Biochemist: What is the target?

Structural biologist: A cupin type-2 domain-containing protein from the Nitrospinae/Tectomicrobia group. The site combines several loops with a helix near the C-terminus.

Biochemist: The target sequence is: MPIHKIFEMDKHKEDVSPEAEIQRVKGDLMKAGIVVYKKDKGAPPHCHPNDEQFNLILEGRRVMILDDVVVVAGPGDLIHIPRGSVHGGGASLDEQSVFFAVKSPAGSGVMGEDYQAVDNAEELVRKVEEKVAEIRAADANGG

Our starting design, a 72-residue minibinder, is: HPTIYERLQEQLVEDYEREYAALWEQLERARAEGGGEEEARRIRAELVRSFARFLKEMKAVNQAERAERERQ

In silico complex, binder last:
């Protein structure tokens, strides 16, 4: 019970994230787990009125939105998503990205309750796509 | 046995997942064919709109379920 071999757990998805592979444990106050997105995959831009997250990148690079800014995060980077902050729109730059996510409170992020789409989501997705293309072009030119 | 609200919630998820899979497949084809950047952009916009619609519909069902419980 107190020790979870999290990488050996069955993988599942949340109702809103058919593209994510998730291995997660829910405690009393928080939930924590591993999230994997394959190349180019990521959740659409959204926010959680009640959910706060910390994401530690373990493998690969992600390009994503945090509020109005496009950020790039790689292994060892810790991403803090405050309650209500717009995030997502992201893409794995590499074959996959793997991150450890801690979310609180444990009951947050419920489908239809604590997920909100954002009005400028199309603009945010375009910003991410432009950044991804820029990075991939630079990688191809310089190796 | 599922309630009427649970059935509606399940149907919304199934519809969203089906739409997502179809749009993503189209997106992958557009990206693979080269010169399909405008089509890819259109499909990404549809994915965003599909997600927003799914969230609104699910919220409506959840609100109806809550209101029903509060009457009891």
């Amino acid at each position: 019970m107190p020790i979870h071999k999290i990488f050996e757990m069955d993988k599942h998805k949340e109702d809103v994230s058919p593209e994510a592979e998730i291995q997660r444990v829910k405690g009393d106050l928080m939930k924590a787990g591993i999230v994997v997105y394959k190349k180019d995959k990521g959740a659409p831009p959204h926010c959680h009125p009640n959910d706060e997250q910390f994401n530690l990148i373990l493998e690969g690079r992600r390009v994503m939105i945090l509020d109005d800014v496009v950020v790039v995060a790689g292994p060892g980077d810790l991403i803090h998503i405050p309650r209500g902050s717009v995030h997502g729109g992201g893409a794995s730059l590499d074959e996959q990205s793997v991150f450890f996510a801690v979310k609180s409170p444990a009951g947050s992020g419920v489908m239809g309750e604590d997920y909100q789409a954002v009005d400028n989501a199309e603009e945010l997705v375009r910003k991410v796509e432009e950044k991804v293309a820029e990075i991939r072009a630079a990688d191809a030119n310089g190796g | 046995h599922p309630t009427i609200y649970e059935r509606l919630q399940e149907q919304l998820v199934e519809d969203y997942e089906r739409e997502y899979a179809a749009l993503w497949e189209q997106l992958e084809r557009a990206r693979a064919e080269g010169g399909g950047e405008e089509e890819a952009r259109r499909i990404r916009a549809e994915l965003v709109r599909s997600f927003a619609r799914f969230l609104k519909e699910m919220k409506a069902v959840n609100q109806a379920e809550r209101a029903e419980r509060e009457r009891q």

Structural biologist: Its two helices lie against that site. Every structure and outcome here is computed, so these are informed guesses rather than measurements.

Biochemist: Does binding survive V13A intact?

Structural biologist: Yes, it is predicted to. Binder Val13, in the first helix, rests against target Asp15, which alanine only grazes. That contact seems to matter little, and the starting design stays the parent, the best design so far.

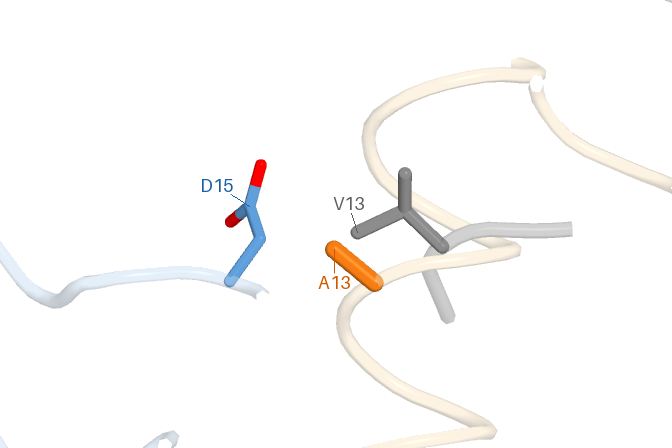
V13A beside target Asp15, with the old side chain gray, the new one orange and target residues blue. Dashes in these pictures mark polar contacts in a single prediction; the description keeps to bonds found in a majority of the models.

Biochemist: Should I expect R49Q to leave binding intact, or change it?

Structural biologist: Expect it intact. In the binder's second helix, Arg49 forms a salt bridge with target Glu122. Glutamine substitutes a hydrogen bond, apparently an adequate replacement. The parent stays.

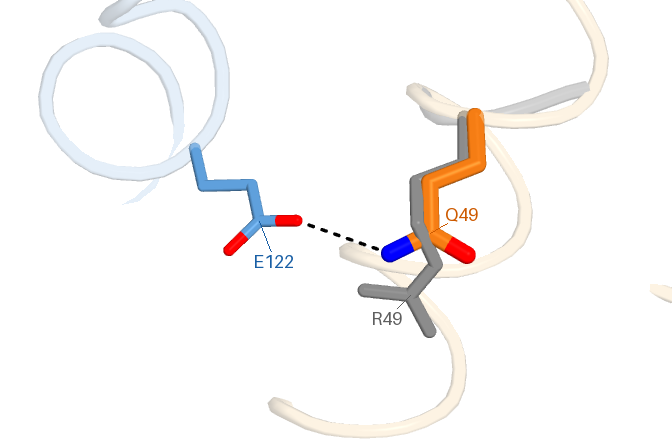
R49Q with target Glu122.

Biochemist: Would N62Q help or hurt?

Structural biologist: Neither, by the prediction. Binder Asn62 hydrogen-bonds to the backbone of target Met111. The longer glutamine bonds to the target's Gly112 backbone instead and touches Val110. It looks like an even trade, and we keep the parent.

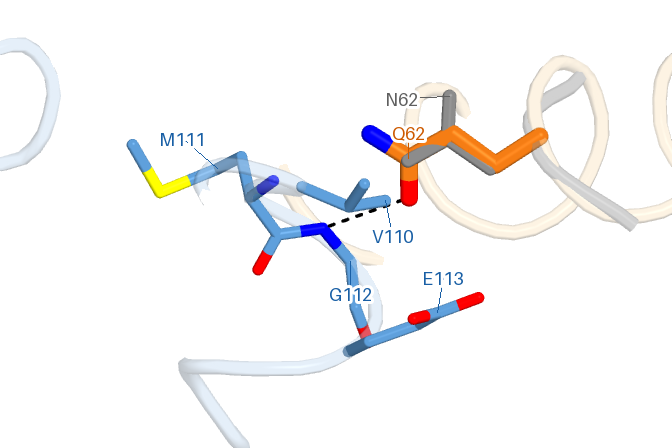
N62Q with the target's Val110 to Glu113.

Biochemist: Claim: A52N makes a better binder than the parent. Agree or disagree?

Structural biologist: Agree, it is predicted to bind better. Binder Ala52 hardly reaches target Ala117, whereas asparagine sits against it. Filling that space plausibly outweighs the contacts lost with target Met111 and Gln116. This becomes the parent.

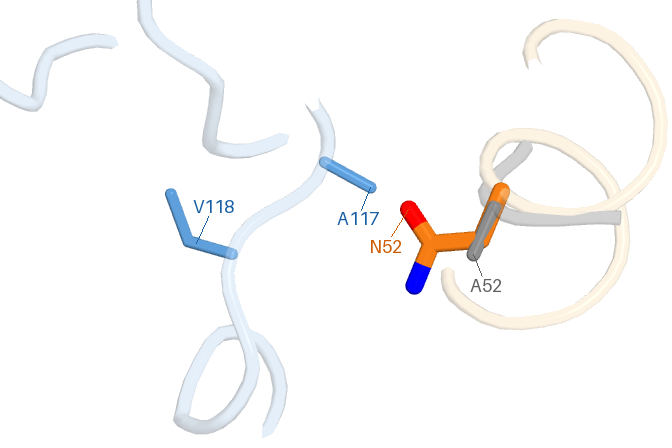
A52N with target Ala117 and Val118.

Biochemist: Does binding survive E68D?

Structural biologist: Yes, intact in the prediction. Neither acid makes a lasting target contact from this spot near the binder's C-terminus, so the parent is unchanged.

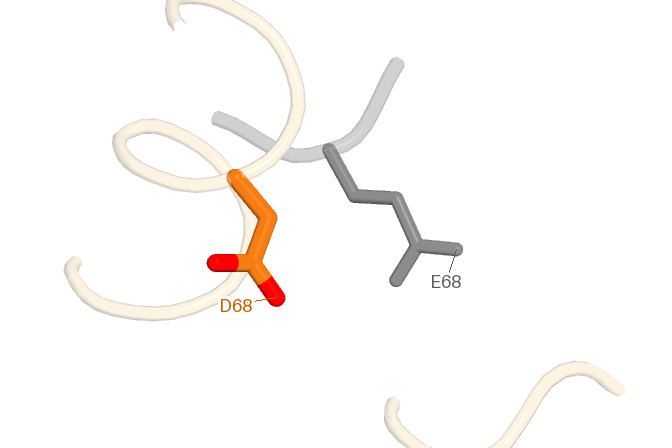
E68D, with no target residue close enough to draw.

Biochemist: Should I expect R31S+F51Y+N52D+F54H to change binding?

Structural biologist: Yes, expect it to worsen. Binder Ser31 loses arginine's salt bridge to target Glu129, while Asp52 still touches target Ala117. Binder Tyr51 and His54 add hydrogen bonds to target His46 and Asp15, respectively. Polar groups may cost more to bury than those bonds repay, but no edit is isolated. We discard the set.

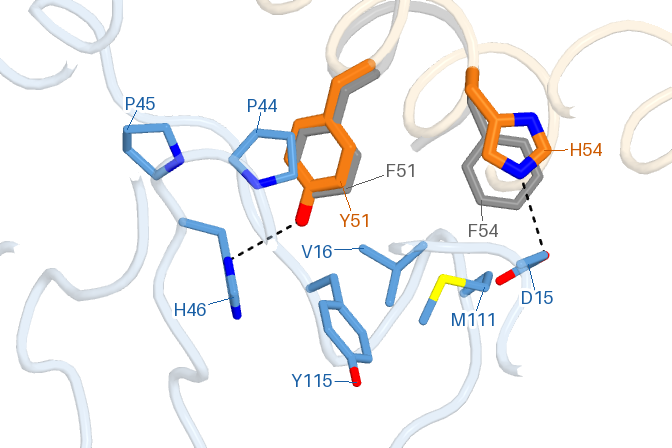
F51Y and F54H with target Asp15, Val16, Pro44 and His46.

Biochemist: Would Y16F help or hurt?

Structural biologist: Help, the prediction says. Binder Tyr16 lies against target Pro18; without the hydroxyl, the ring contacts target Val16 too. A plain aromatic probably suits this nonpolar patch. Elsewhere, binder Tyr20 gains a hydrogen bond to target Glu19, and binder Asn52 to the target's Val118 backbone. We carry Y16F forward.

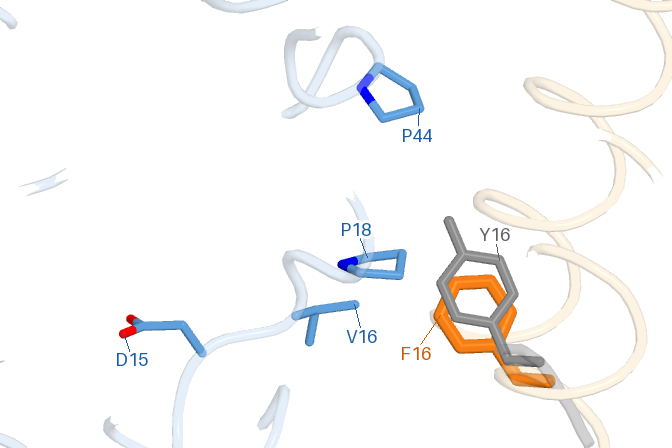
Y16F with target Val16 and Pro18.

Biochemist: Claim: K59N binds better than the parent. Agree?

Structural biologist: Disagree; predicted binding is about equal. Binder Lys59 just brushes target Gln116. Asparagine hydrogen-bonds to the target's Tyr115 backbone, but binder Phe54 loses target Met111, perhaps cancelling the gain. The parent stays.

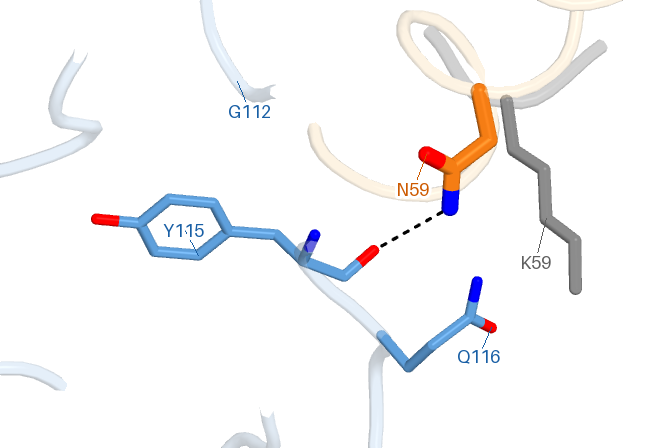
K59N with target Gly112, Tyr115 and Gln116.

Biochemist: Does binding survive R49N intact?

Structural biologist: No, it is predicted to weaken. The salt bridge to target Glu122 goes, as does binder Asn52's backbone bond. Asparagine is probably too short: it scarcely reaches a carboxylate that glutamine could hydrogen-bond to. We keep arginine.

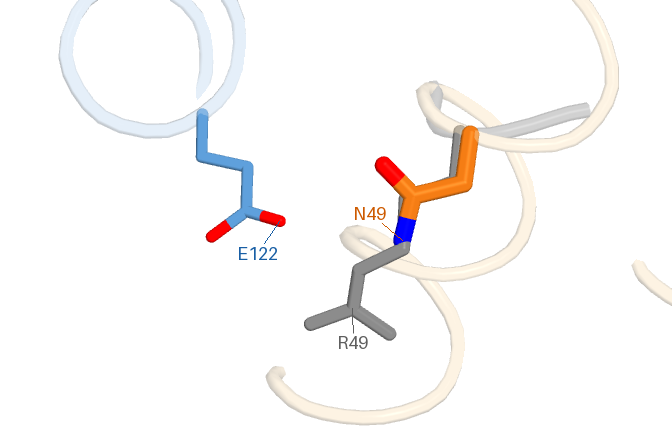
R49N with target Glu122.

Biochemist: Should I expect M58L to change binding?

Structural biologist: No, expect it intact. Binder Met58 only skims target Met111, and leucine is similarly loose against the target's Val16, Met111 and Gly112. Some neighboring packing goes, while binder Arg44 gains a salt bridge to target Glu19. The parent stands.

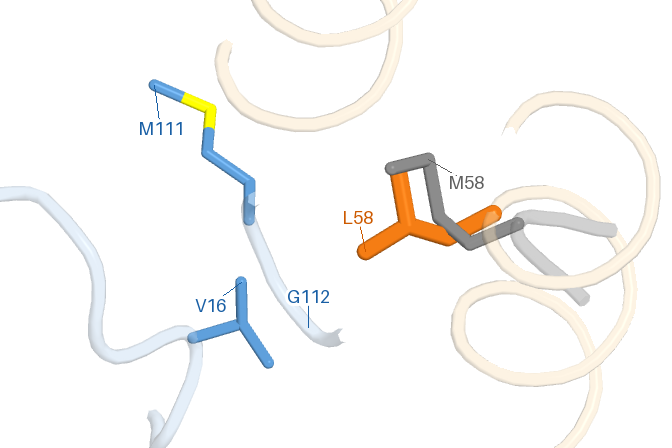
M58L with target Val16, Met111 and Gly112.

Biochemist: Would E17H help or hurt?

Structural biologist: Neither, as modelled. Binder Glu17 has no stable contact in this parent. Histidine touches target Asp15 and Pro18 and bonds to the Asp15 backbone, but binder Asn52 loses its backbone bond, a possible offset. We leave the edit behind.

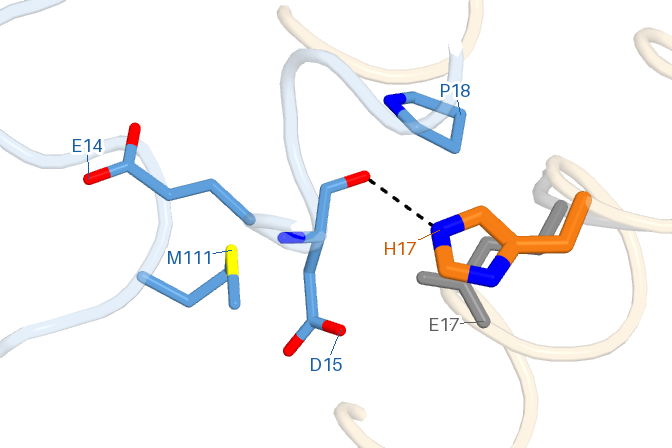
E17H with target Asp15 and Pro18.

Biochemist: Claim: F16Y+W24R+F51H+K56R beats the parent. Agree?

Structural biologist: Disagree; it is predicted to bind worse. Binder Tyr16 loses target Pro18, and binder His51 loses target His46. Binder Arg24 pairs with target Glu19 but sits near the target's positive Lys41, while binder Arg56 gains a salt bridge to target Asp119. Poorer aromatic packing may outweigh the new bridges, though I cannot apportion blame. The parent stays.

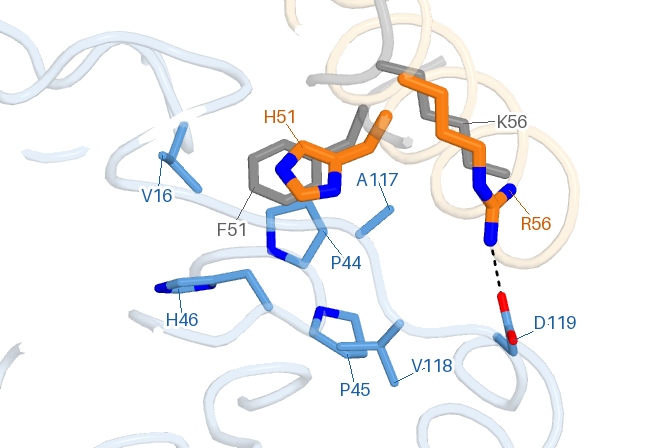
F51H and K56R with target Val16, Pro44, His46 and Asp119.

Biochemist: Does binding survive V13M+Y20L+W24Y+N62M intact?

Structural biologist: No, predicted binding weakens. Binder Leu20 touches target Val16 but gives up tyrosine's contacts with target Pro18 and Pro44 and its hydrogen bond to Glu19. Binder Tyr24 loses target Lys41. The binder's Met13 keeps target Met111, and its Met62 meets target Gly112 and Glu113. The losses around those loops are plausible causes, and we drop the set.

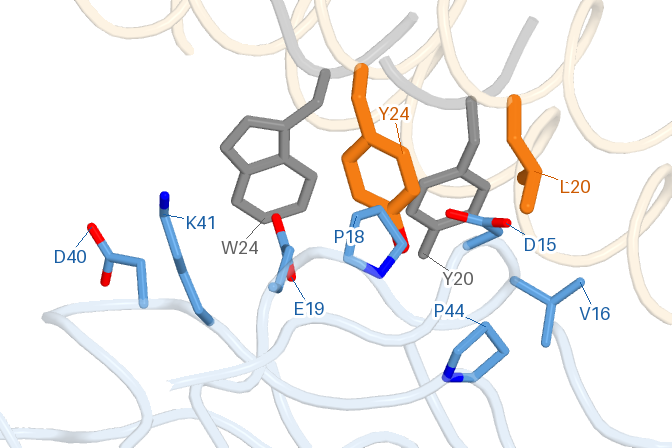
Y20L and W24Y with target Val16, Pro18, Glu19 and Lys41.

Biochemist: Should I expect Y20D+E28D+R44M+L55P to change binding?

Structural biologist: Yes, expect it to be far worse. Binder Asp20 puts negative charge beside target Glu19, and binder Met44 loses the salt bridge to target Glu129. Binder Pro55 keeps target Tyr115 but loses Val16 and Ala117, and proline may distort the helix. Binder Asp28 does pair with target Lys41, apparently too little compensation. With several suspects, we keep the parent.

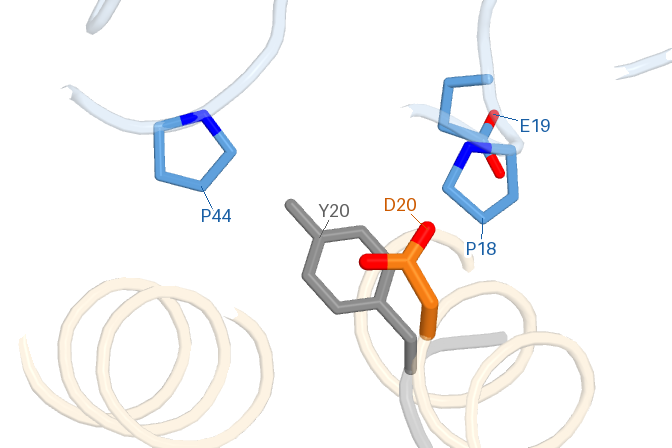
Y20D with target Pro18, Glu19 and Pro44.

Biochemist: Would R44L help or hurt?

Structural biologist: Neither, in the prediction. Leucine gives up the salt bridge to target Glu129 but lies against both that residue and Val125. Nonpolar contact with the target helix seems an acceptable exchange. The parent stays.

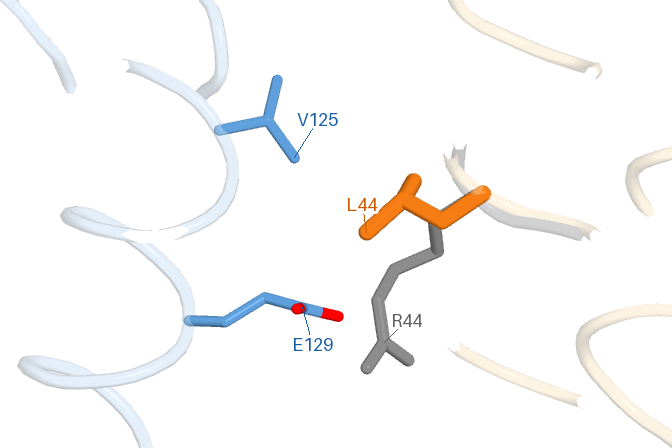
R44L with target Val125 and Glu129.

Biochemist: Claim: R49E is a better binder. Agree?

Structural biologist: Disagree; it is predicted to be worse. Glutamate makes no lasting target contact, and binder Asn52's backbone bond goes again. Glutamine is about as long and was tolerated, so repulsion from target Glu122 is the likely problem. Arginine stays.

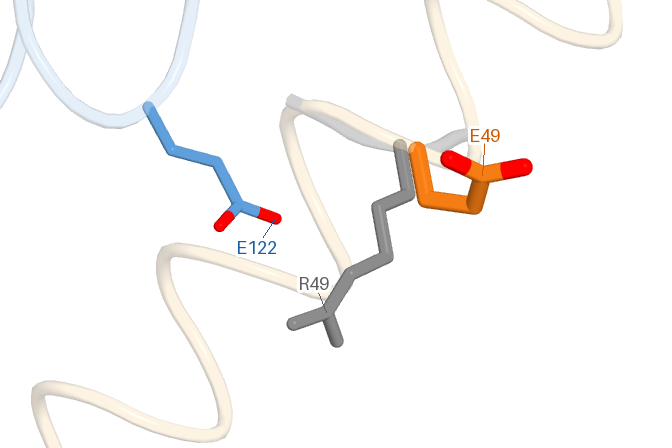
R49E with target Glu122.

Biochemist: Does binding survive Q9R+Y20N+K56R+M58L intact?

Structural biologist: Yes, and it is predicted to improve. Binder Arg9 and Leu58 firm up glancing contacts with target Val110 and Met111, respectively. Binder Asn20 loses target Pro44 but keeps Pro18 and the hydrogen bond to Glu19. Binder Arg56 adds a salt bridge to target Asp119. No single edit earns the credit: M58L alone was neutral, and K56R also appeared in a losing set. All four enter the parent.

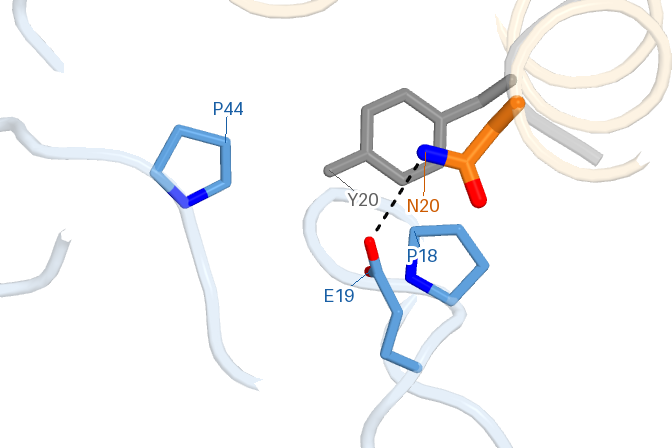
Y20N with target Pro18, Glu19 and Pro44.

Biochemist: Should I expect R9F+F51Y+L55T+N62E to change binding?

Structural biologist: Yes, expect a large drop. Binder Phe9 loses target Val110, and binder Tyr51 leaves target Val16 and His46 to bond with Glu19. Binder Thr55 loses target Ala117, and binder Glu62 lacks the bond to the target's Met111 backbone. The binder's Asn52 and Arg56 lose their polar links too. The damage looks spread across the interface, and the parent stays.

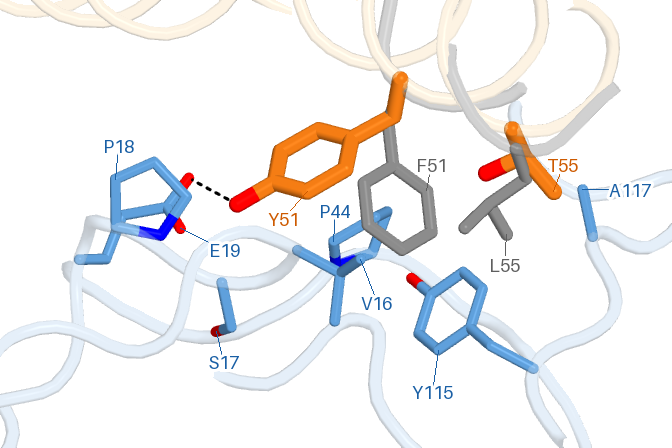
F51Y and L55T with target Val16, Glu19, Pro44, Tyr115 and Ala117.

Biochemist: Would K59N help or hurt on this parent?

Structural biologist: Neither, by the prediction. Binder Lys59 has no steady partner, and asparagine again bonds to the target's Tyr115 backbone. The contacts don't explain why that brings no gain. We keep lysine.

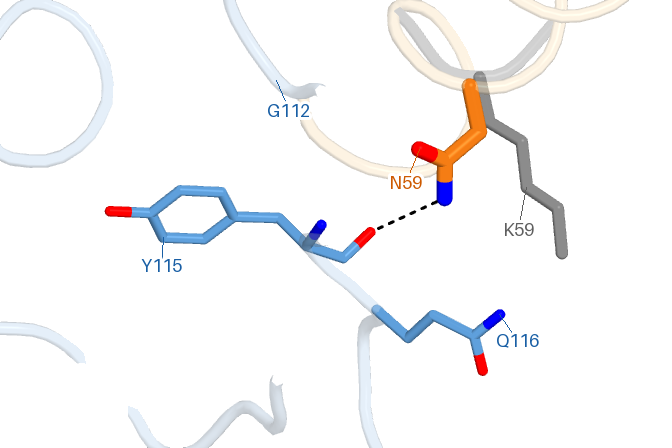
K59N with target Gly112, Tyr115 and Gln116.

Biochemist: Which design comes out best?

Structural biologist: The one carrying Q9R+Y16F+Y20N+A52N+K56R+M58L. It is predicted to bind far better than the start, with a confidently modelled interface.

Its sequence is: HPTIYERLREQLVEDFERENAALWEQLERARAEGGGEEEARRIRAELVRSFNRFLRELKAVNQAERAERERQ

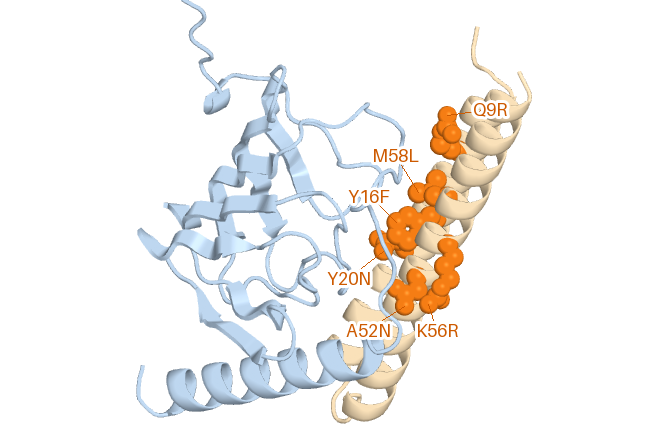
The final complex, with the target pale blue, the binder pale orange and side chains that differ from the start as orange spheres.

Biochemist: So what does this target want from a binder?

Structural biologist: The predictions favor nonpolar packing edged with polar contacts. The clearest gains are binder Phe16 against target Pro18, and binder Asn52 against target Ala117 and the Val118 backbone. They also favor keeping binder Phe51 against target Val16, Pro44 and His46, binder Leu55 against target Tyr115 and Ala117, and binder Trp24 against target Glu19 and Lys41, though those positions changed only in combinations.

For the target's acids, they favor a long hydrogen-bond donor, arginine or glutamine, at binder position 49 facing Glu122, and a neutral donor at binder position 20 facing Glu19. The binder's Arg56, paired with target Asp119, belongs to the last winning set, along with its Arg9 and Leu58. Binder positions 13, 17, 44, 59, 62 and 68 each tolerate the single edit tried.

The predictions argue against a short or acidic side chain at binder position 49 and, less certainly, an acid at 20, more polar rings at 51, and proline or threonine at 55. An extra hydrogen bond alone is no assurance of better predicted binding.